Variants of an antibody Fv against a PemK/MazF family toxin

The target is a PemK/MazF family toxin from a type II toxin-antitoxin system of Erysipelotrichales.

Target sequence: MEILNNNIYWCDLPKYSNTILYKRRPCIVISNDIQNKGSKTVNVIPITSNLKRTDLPCHVMIDTGHEYGMAKAEQILTINKENVKWHIKPLDRREEKEVKCALLTQIGII

The site combines strand residues, including Trp10, Arg25, Pro26, Thr48 and Trp86, with loops around Ser49 and Glu67.

Starting Fv: VH: QVQLQQSGPRLVRPSQTLSLTCAISGDSANSGALPRSWIRQSPSRGLEWLGRTRYYRSVPNKYAVSVESRITVNPDTSRNQFTLQLNSVTPEDTALYYCARAPPGSDAWGLFHYWGQGTLVTVSS VL: QSALTQPASVSGSPGQSITISCTGTSSDIGIAGVVHWYQQHPDKAPKVLLYEDDKRASGVSSRFSGSKSGNTASLTISGLQAEDQADYHCQSLDSDNPYVFGGGTKLTVL

The predicted pose of the binder on its target:
């Protein structure tokens, strides 16, 4: 399965804590396609259906194709490619712009 | 203590527009992002989701493919209400209509926790 | 929109156990992994019974349990009681429409 930047996939997330999102859920692949092709790992941000603090700049509303959820750009995760299970859809133009802005804000660039 | 109260006419003539309103009371100020849906029930189709909205400005509405050409769901954030408009109705649109909303604070995808009382709408001449 | 398949009716005697099946496809139950169950008494709105396959809603008796295997979810009612006579609906997420329901099952307590 080809893994692509700015695309949503069902991913199996390991449990690190009750505060870091885990279990099978939609995730956005945020790693670039050089990593996605050449590495055993990818970087993702998880999407939750628990819609709290949707006003925060690190939280982005995403159409997962199944239901709208909230991507949490503060929870950047590294996972093995084997934990990326099924492709859902690419981000649309608004989602891509907002996710980029949320990530840059979260890591302190803007 | 969250309650969904439905209102609207129960008899609609064919080719006219079916309009229903769902008012939510007992809700928290931060509930606006929670999905709000219209669902109908008939003996031939069972429960059928029709469409959803939220009080979040950047999230477009979503509609079931079967009705998307005829349906509009409108939020009214100032009154914590949302409406269903279904255009060009036929007798096949006769059904018991429900409004429903997702629960707060849960990571349960697609759950309809709160339901209105139901409105039986008859489409007949 | 695709429907989940449920038996139209099931019956049982007080004290018995019964099982109601809900069968979908790999595009809903099999992938998303989320099934909710609703109980509906005559002239009442549906009420959440189980969510996320097997979690009981608040106030729901432990006589109600859920399981899932492959594309099929099951609701089991043990110690059947007259008040359990109702319609039961399963619901999942779908790749084409965000929500899909089963056709419903009428449970008759003999």
């Amino acid at each position: 399965m080809e893994i692509l930047n700015n695309n949503i996939y069902w991913c199996d997330l390991p449990k690190y804590s009750n505060t870091i999102l885990y279990k099978r859920r939609p995730c956005i692949v945020i790693s670039n396609d050089i990593q996605n092709k050449g590495s055993k790992t990818v970087n993702v941000i998880p999407i939750t259906s628990n819609l709290k603090r949707t006003d925060l700049p690190c939280h982005v509303m995403i159409d997962t194709g199944h239901e709208y959820g909230m991507a949490k750009a503060e929870q950047i995760l590294t996972i093995n490619k084997e934990n990326v299970k099924w492709h859902i859809k690419p981000l649309d133009r608004r989602e891509e712009k907002e996710v980029k802005c949320a990530l840059l804000t979260q890591i302190g660039i803007i | 203590q969250v309650q969904l109260q439905q209102s609207g006419p129960r008899l609609v003539r064919p080719s006219q527009t079916l309009s229903l309103t769902c008012a939510i009371s007992g809700d928290s100020a931060n509930s606006g992002a929670l999905p709000r849906s219209w669902i109908r029930q008939s003996p031939s189709r069972g429960l059928e989701w029709l469409g959803r909205t939220r009080y979040y400005r950047s999230v477009p509405n979503k509609y079931a493919v079967s009705v998307e050409s005829r349906i509009t769901v409108n939020p009214d954030t100032s009154r914590n209400q949302f409406t269903l408009q279904l255009n060009s109705v036929t007798p096949e649109d006769t059904a018991l209509y429900y409004c429903a909303r997702a629960p707060p604070g849960s990571d349960a995808w697609g759950l309809f926790h709160y339901w209105g009382q139901g409105t039986l709408v008859t489409v007949s001449s | 929109q695709s429907a989940l398949t449920q038996p139209a009716s099931v019956s049982g005697s007080p004290g018995q156990s019964i099982t109601i099946s809900c069968t979908g496809t790999s595009s809903d139950i099999g992938i998303a992994g989320v099934v909710h169950w609703y109980q509906q008494h005559p002239d009442k709105a549906p009420k959440v019974l189980l969510y996320e396959d097997d979690k009981r809603a608040s106030g729901v008796s432990s006589r109600f349990s859920g399981s899932k295997s492959g594309n099929t979810a099951s609701l089991t009612i043990s110690g059947l009681q007259a008040e359990d006579q109702a319609d039961y609906h399963c619901q999942s997420l779908d790749s084409d429409n965000p929500y899909v329901f089963g056709g419903g099952t009428k449970l008759t307590v003999l």

Binder residues are labelled heavy or light and numbered sequentially along each chain; all other residues are the target's. Every structure and binding effect here is computed, not measured.

The first mutant takes heavy glycine 110 to serine, which produces weaker predicted binding. The glycine backbone hydrogen-bonds to Glu67, and the mutant cannot be placed reliably on the target. There may be little room for a side chain here, or the loop may need glycine's flexibility. The start remains the running best.

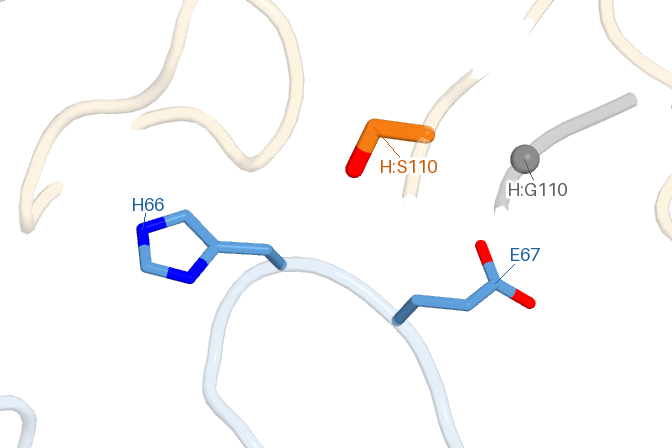
Heavy glycine 110 to serine near His66 and Glu67, with the old side chain gray, the new one orange and target residues blue. Only one of the repeated predictions is pictured each time, with dashes for its possible hydrogen bonds; only those that persist from model to model count as bonds in the text.

Following heavy leucine 34 to valine and heavy aspartate 107 to serine, the Fv is predicted to bind far more weakly. The leucine has no steady contact, whereas the aspartate, in CDR-H3, forms a salt bridge with Arg25 and hydrogen-bonds to Thr48 and the Ser49 backbone. Losing that carboxylate is the likelier cause, but the replacements come together and yield no dependable structure. Neither is kept.

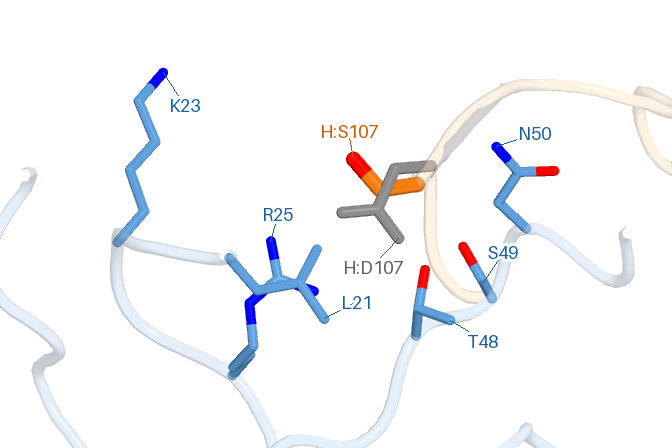
Heavy aspartate 107 to serine, with Arg25, Thr48 and Ser49.

With light isoleucine 31 to tyrosine, interaction with the target is expected to be favoured. The isoleucine, in CDR-L1, rests against Trp86; the tyrosine instead lies on Ile88 and hydrogen-bonds to the Thr64 backbone. A ring with a polar tip plausibly helps by offering both kinds of contact. Elsewhere, heavy Arg54 gains a salt bridge with Glu67. This becomes the running best.

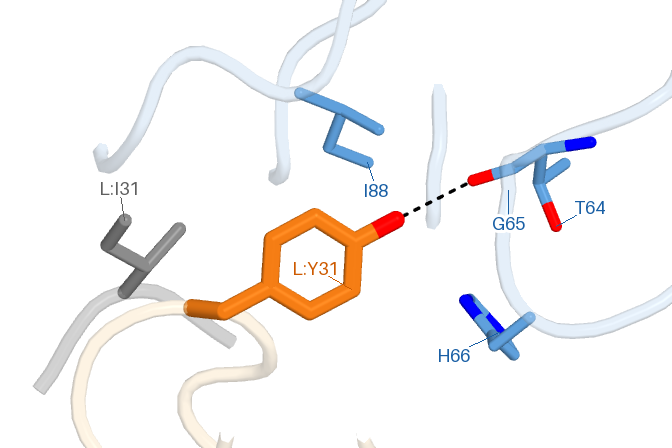
Light isoleucine 31 to tyrosine near Thr64 and Ile88, with the old binder laid onto the new pose.

Heavy tryptophan 109 to phenylalanine produces much weaker predicted binding. The tryptophan sits at the centre of the site, touching Trp10, Pro26, Ile47 through Ser49, Thr64, His66, Glu67 and Gly69. The mutant has no trustworthy placement, suggesting that in this background the smaller ring cannot anchor CDR-H3. The tryptophan stays.

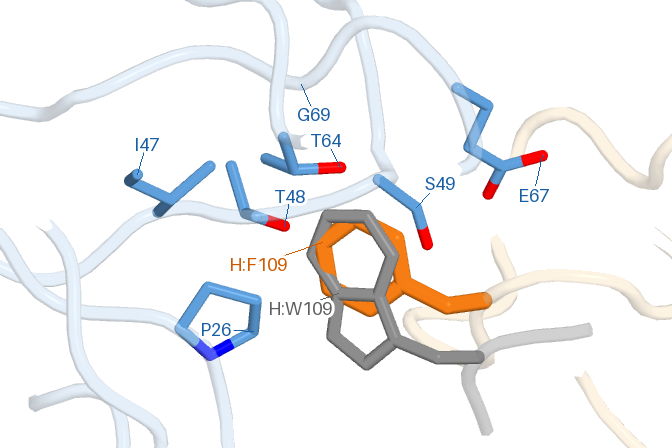
Heavy tryptophan 109 to phenylalanine among Pro26, Ile47, Thr64 and Glu67.

After heavy proline 60 to serine and heavy glycine 105 to aspartate, the modelled Fv binds far more strongly. The proline lies against Tyr68, which the serine only grazes, while the aspartate rests on Lys52 where the glycine merely brushed Asn50. The pose shifts: heavy Arg54 trades its salt bridge with Glu67 for one with Asp63 and joins heavy Ala33 against Tyr68. The gain may come from this reseating, and neither replacement can be credited alone. Both enter the running best.

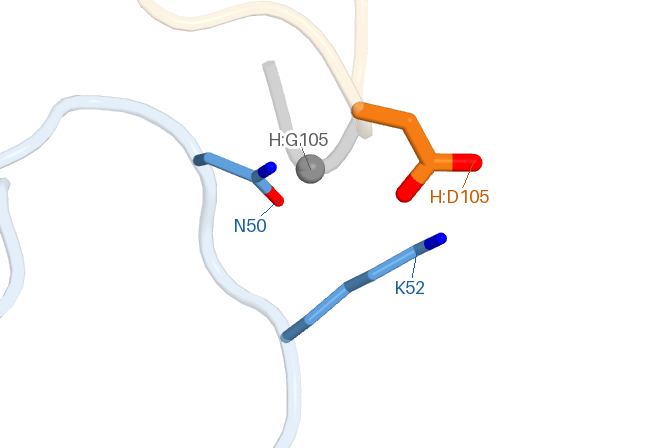
Heavy glycine 105 to aspartate beside Asn50 and Lys52, with the old binder laid onto the new pose.

Under heavy aspartate 105 to leucine with light aspartate 94 to histidine, the predicted interaction is essentially unaffected. Leucine still meets Lys52, so a negative charge seems unnecessary there. Light position 94 hydrogen-bonds to His66 through its backbone, which histidine supplies equally well. The running best is unchanged.

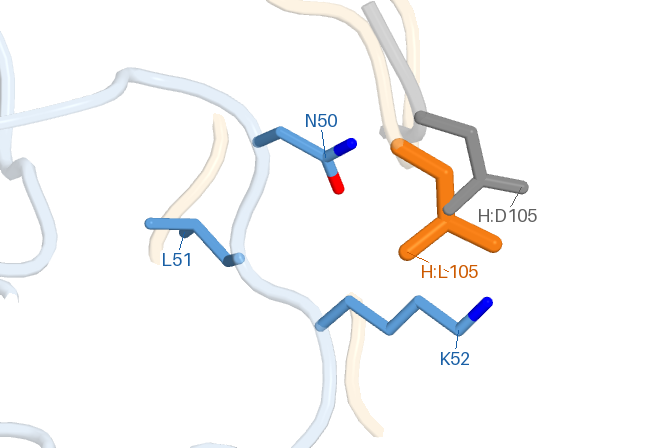
Heavy aspartate 105 to leucine, with Asn50, Leu51 and Lys52.

What heavy arginine 54 to tyrosine and heavy tryptophan 109 to phenylalanine produce together is roughly unaltered predicted binding. The tyrosine replaces the Asp63 salt bridge with a hydrogen bond and extends its packing beyond Tyr68 to Asp63, His66 and Glu67. The phenylalanine keeps most of the tryptophan's neighbours but loses Thr64 and Gly69. Either the tyrosine or the shifted pose may explain why the smaller ring is now tolerated. The pair is not carried forward.

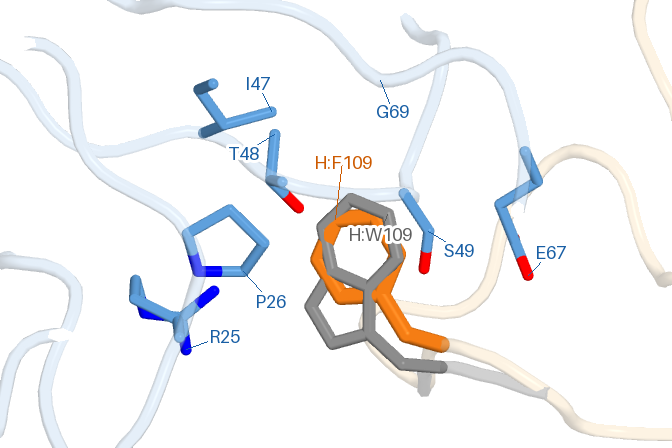
Heavy tryptophan 109 to phenylalanine, with Pro26, Ile47, Thr48, Ser49 and Glu67.

Following heavy leucine 34 to serine and light leucine 93 to aspartate, the Fv is expected to bind far more weakly. Heavy Leu34 only skims Leu51, but light Leu93, in CDR-L3, sits against Trp10 and His66. Burying a charge against those rings is probably costly, although the mutant's placement is uncertain and the serine may contribute. Both leucines stay.

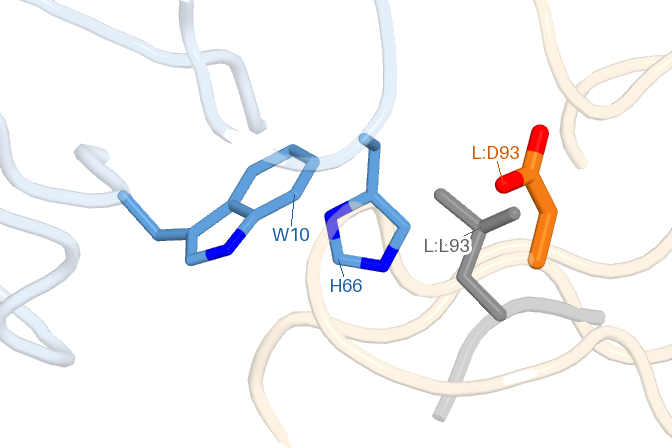
Light leucine 93 to aspartate near Trp10 and His66, with the mutant laid onto the earlier design's pose.

With light alanine 32 to phenylalanine, the computed interaction is disfavoured. Both side chains touch Trp10, but the mutant loses the hydrogen bonds from light Tyr31 to Trp10 and from the light Gly30 backbone to Arg24. The added bulk appears to displace its CDR-L1 neighbours, and the alanine is retained.

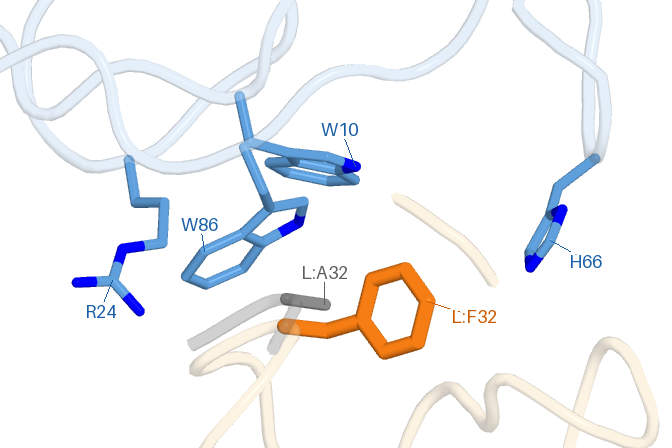
Light alanine 32 to phenylalanine, with Trp10, Arg24, His66 and Trp86.

Light tyrosine 31 to proline gives much weaker predicted binding. In the current pose, the tyrosine hydrogen-bonds to Trp10 and nestles among Trp10, His66 and Trp86, while its backbone bonds to Arg24 and Trp86. Proline holds none of these, and light Gly30 and light Ala32 lose contacts too. With no aromatic ring and no backbone NH, it probably disrupts both packing and loop shape. It is dropped.

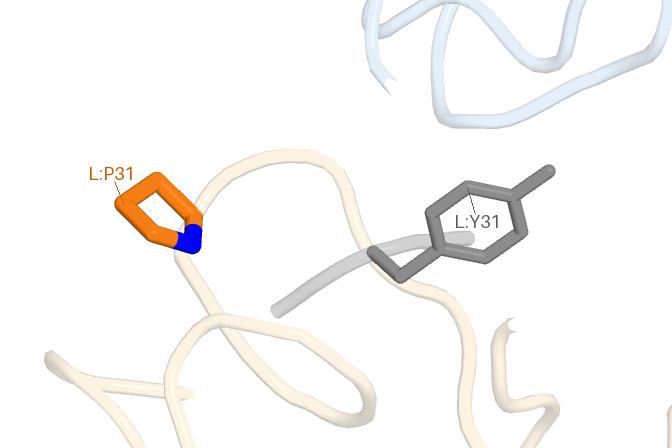
Light tyrosine 31 to proline, with the old binder laid onto the new pose and no target residue near enough to draw.

After heavy tyrosine 56 to methionine and light tyrosine 31 to valine, the modelled Fv binds far more weakly. Methionine preserves the packing against Met61 and Tyr68, whereas valine scarcely reaches Arg24 and Trp86. The effects are not separated, but isoleucine and proline also fall short of tyrosine at light position 31, which points to the missing ring. Both tyrosines stay.

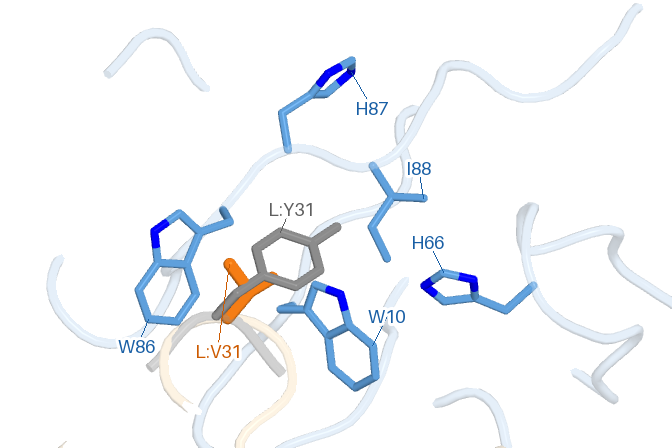
Light tyrosine 31 to valine, with Trp10, His66 and Trp86.

Under light asparagine 97 to tyrosine, interaction with the target is predicted to be about the same. Neither side chain makes a lasting contact from this CDR-L3 position, so the ring seems to have nothing to engage. A salt bridge between light Asp53 and Lys23 disappears at no evident cost. The running best stands.

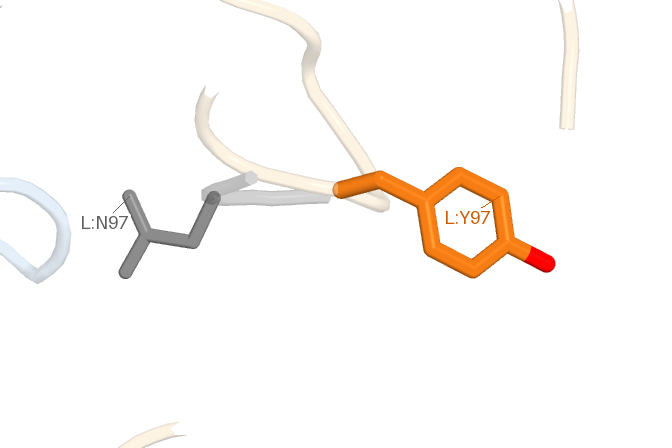
Light asparagine 97 to tyrosine, with the old binder laid onto the new pose and no target residue within drawing range.

Heavy alanine 102 to lysine with light proline 98 to serine produces tighter predicted binding. Neither original residue engages the target steadily. The lysine reaches from CDR-H3 to form a salt bridge with Glu67 and a hydrogen bond with Ser49, and the serine backbone hydrogen-bonds to His66. Heavy Arg54 also gains a bond to the Gly65 backbone. Either replacement could be strengthening the hold on this loop, and both join the running best.

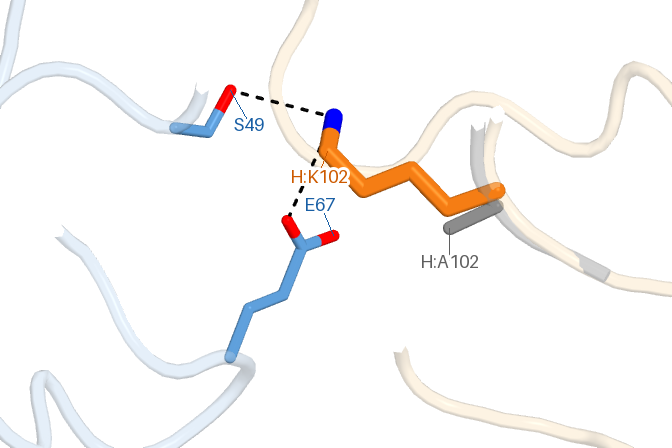
Heavy alanine 102 to lysine, with Ser49 and Glu67.

Following heavy lysine 102 to serine and heavy tryptophan 109 to leucine, the Fv is expected to bind more weakly. The short serine gives up the salt bridge and the Ser49 bond, barely reaching Glu67. Leucine touches Trp10, Pro26 and Glu67 but loses Ile47 through Ser49 and Thr64. Both plausibly contribute, and neither is kept.

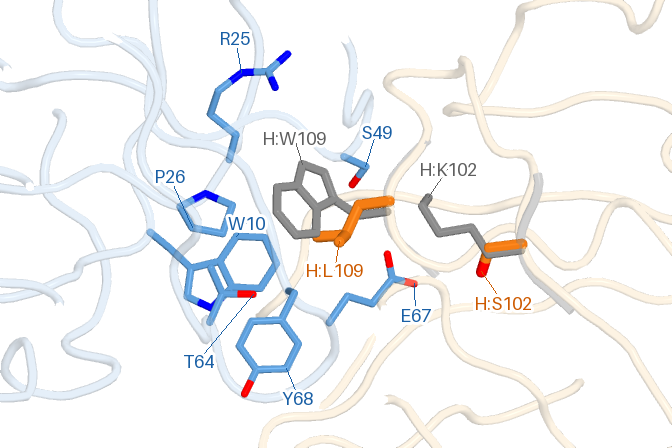
Heavy tryptophan 109 to leucine and heavy lysine 102 to serine, with Trp10, Pro26, Ser49 and Glu67.

With heavy arginine 52 to phenylalanine and light glutamate 52 to aspartate, the computed interaction is largely unaffected. The arginine's hydrogen bonds to the Gly65 and His66 backbones give way to ring packing against His66. The aspartate forms a salt bridge with Lys23, which the glutamate only brushed, while light Tyr99 loses its bond to Glu67. Gains and losses may cancel, and the pair is not adopted.

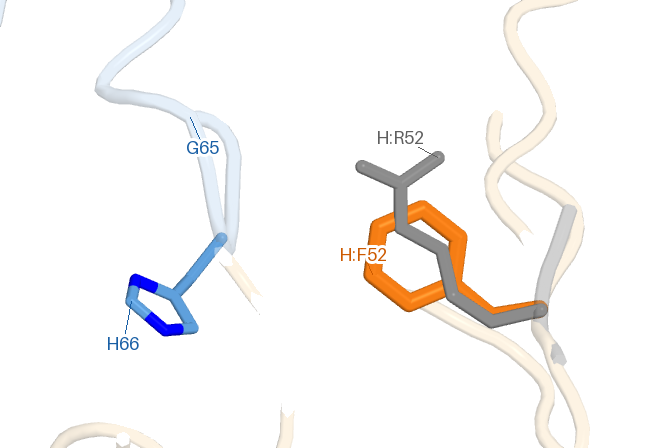
Heavy arginine 52 to phenylalanine, with Gly65 and His66.

The best design overall carries light isoleucine 31 to tyrosine, light proline 98 to serine, heavy proline 60 to serine, heavy alanine 102 to lysine and heavy glycine 105 to aspartate. Its interface is modelled with confidence, and its predicted binding is far stronger than that of the start.

Final Fv: VH: QVQLQQSGPRLVRPSQTLSLTCAISGDSANSGALPRSWIRQSPSRGLEWLGRTRYYRSVSNKYAVSVESRITVNPDTSRNQFTLQLNSVTPEDTALYYCARKPPDSDAWGLFHYWGQGTLVTVSS VL: QSALTQPASVSGSPGQSITISCTGTSSDIGYAGVVHWYQQHPDKAPKVLLYEDDKRASGVSSRFSGSKSGNTASLTISGLQAEDQADYHCQSLDSDNSYVFGGGTKLTVL

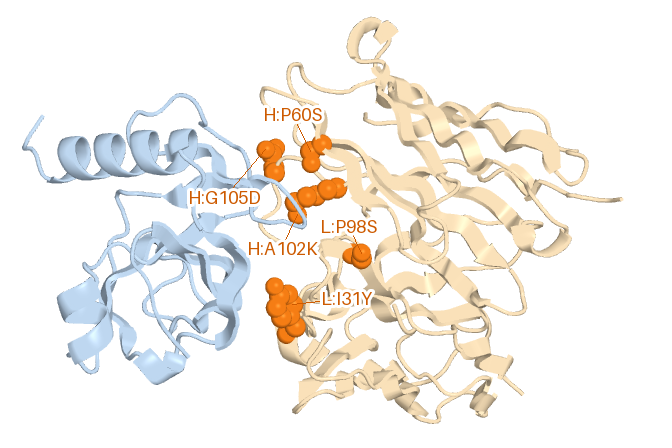
The whole final complex, with the target pale blue, the binder pale orange and side chains that differ from the start as orange spheres.

Against this target, the predictions favour a CDR-H3 that combines a large aromatic anchor with matched charges. Heavy Trp109 covers the patch around Pro26 and Ile47, heavy Asp107 pairs with Arg25, heavy Lys102 pairs with Glu67, and heavy Gly110 offers its backbone to the same glutamate. In the light chain they favour tyrosine at 31 against Trp10 and Trp86, a small residue at 32 and, probably, a hydrophobic one at 93. CDR-H2 and CDR-L3 hold the stretch from Asp63 to Tyr68, where either arginine or an aromatic ring appears workable at heavy positions 52 and 54, judging from paired replacements. Heavy position 105 and light positions 94 and 97 tolerate the alternatives tried.

The predictions disfavour serine at heavy 110, bulk at light 32 and loss of the ring at light 31. Shrinking heavy Trp109 is risky, with phenylalanine tolerated in only one setting. Paired replacements also argue, less directly, against removing the charge at heavy 102 or 107 and against adding one at light 93.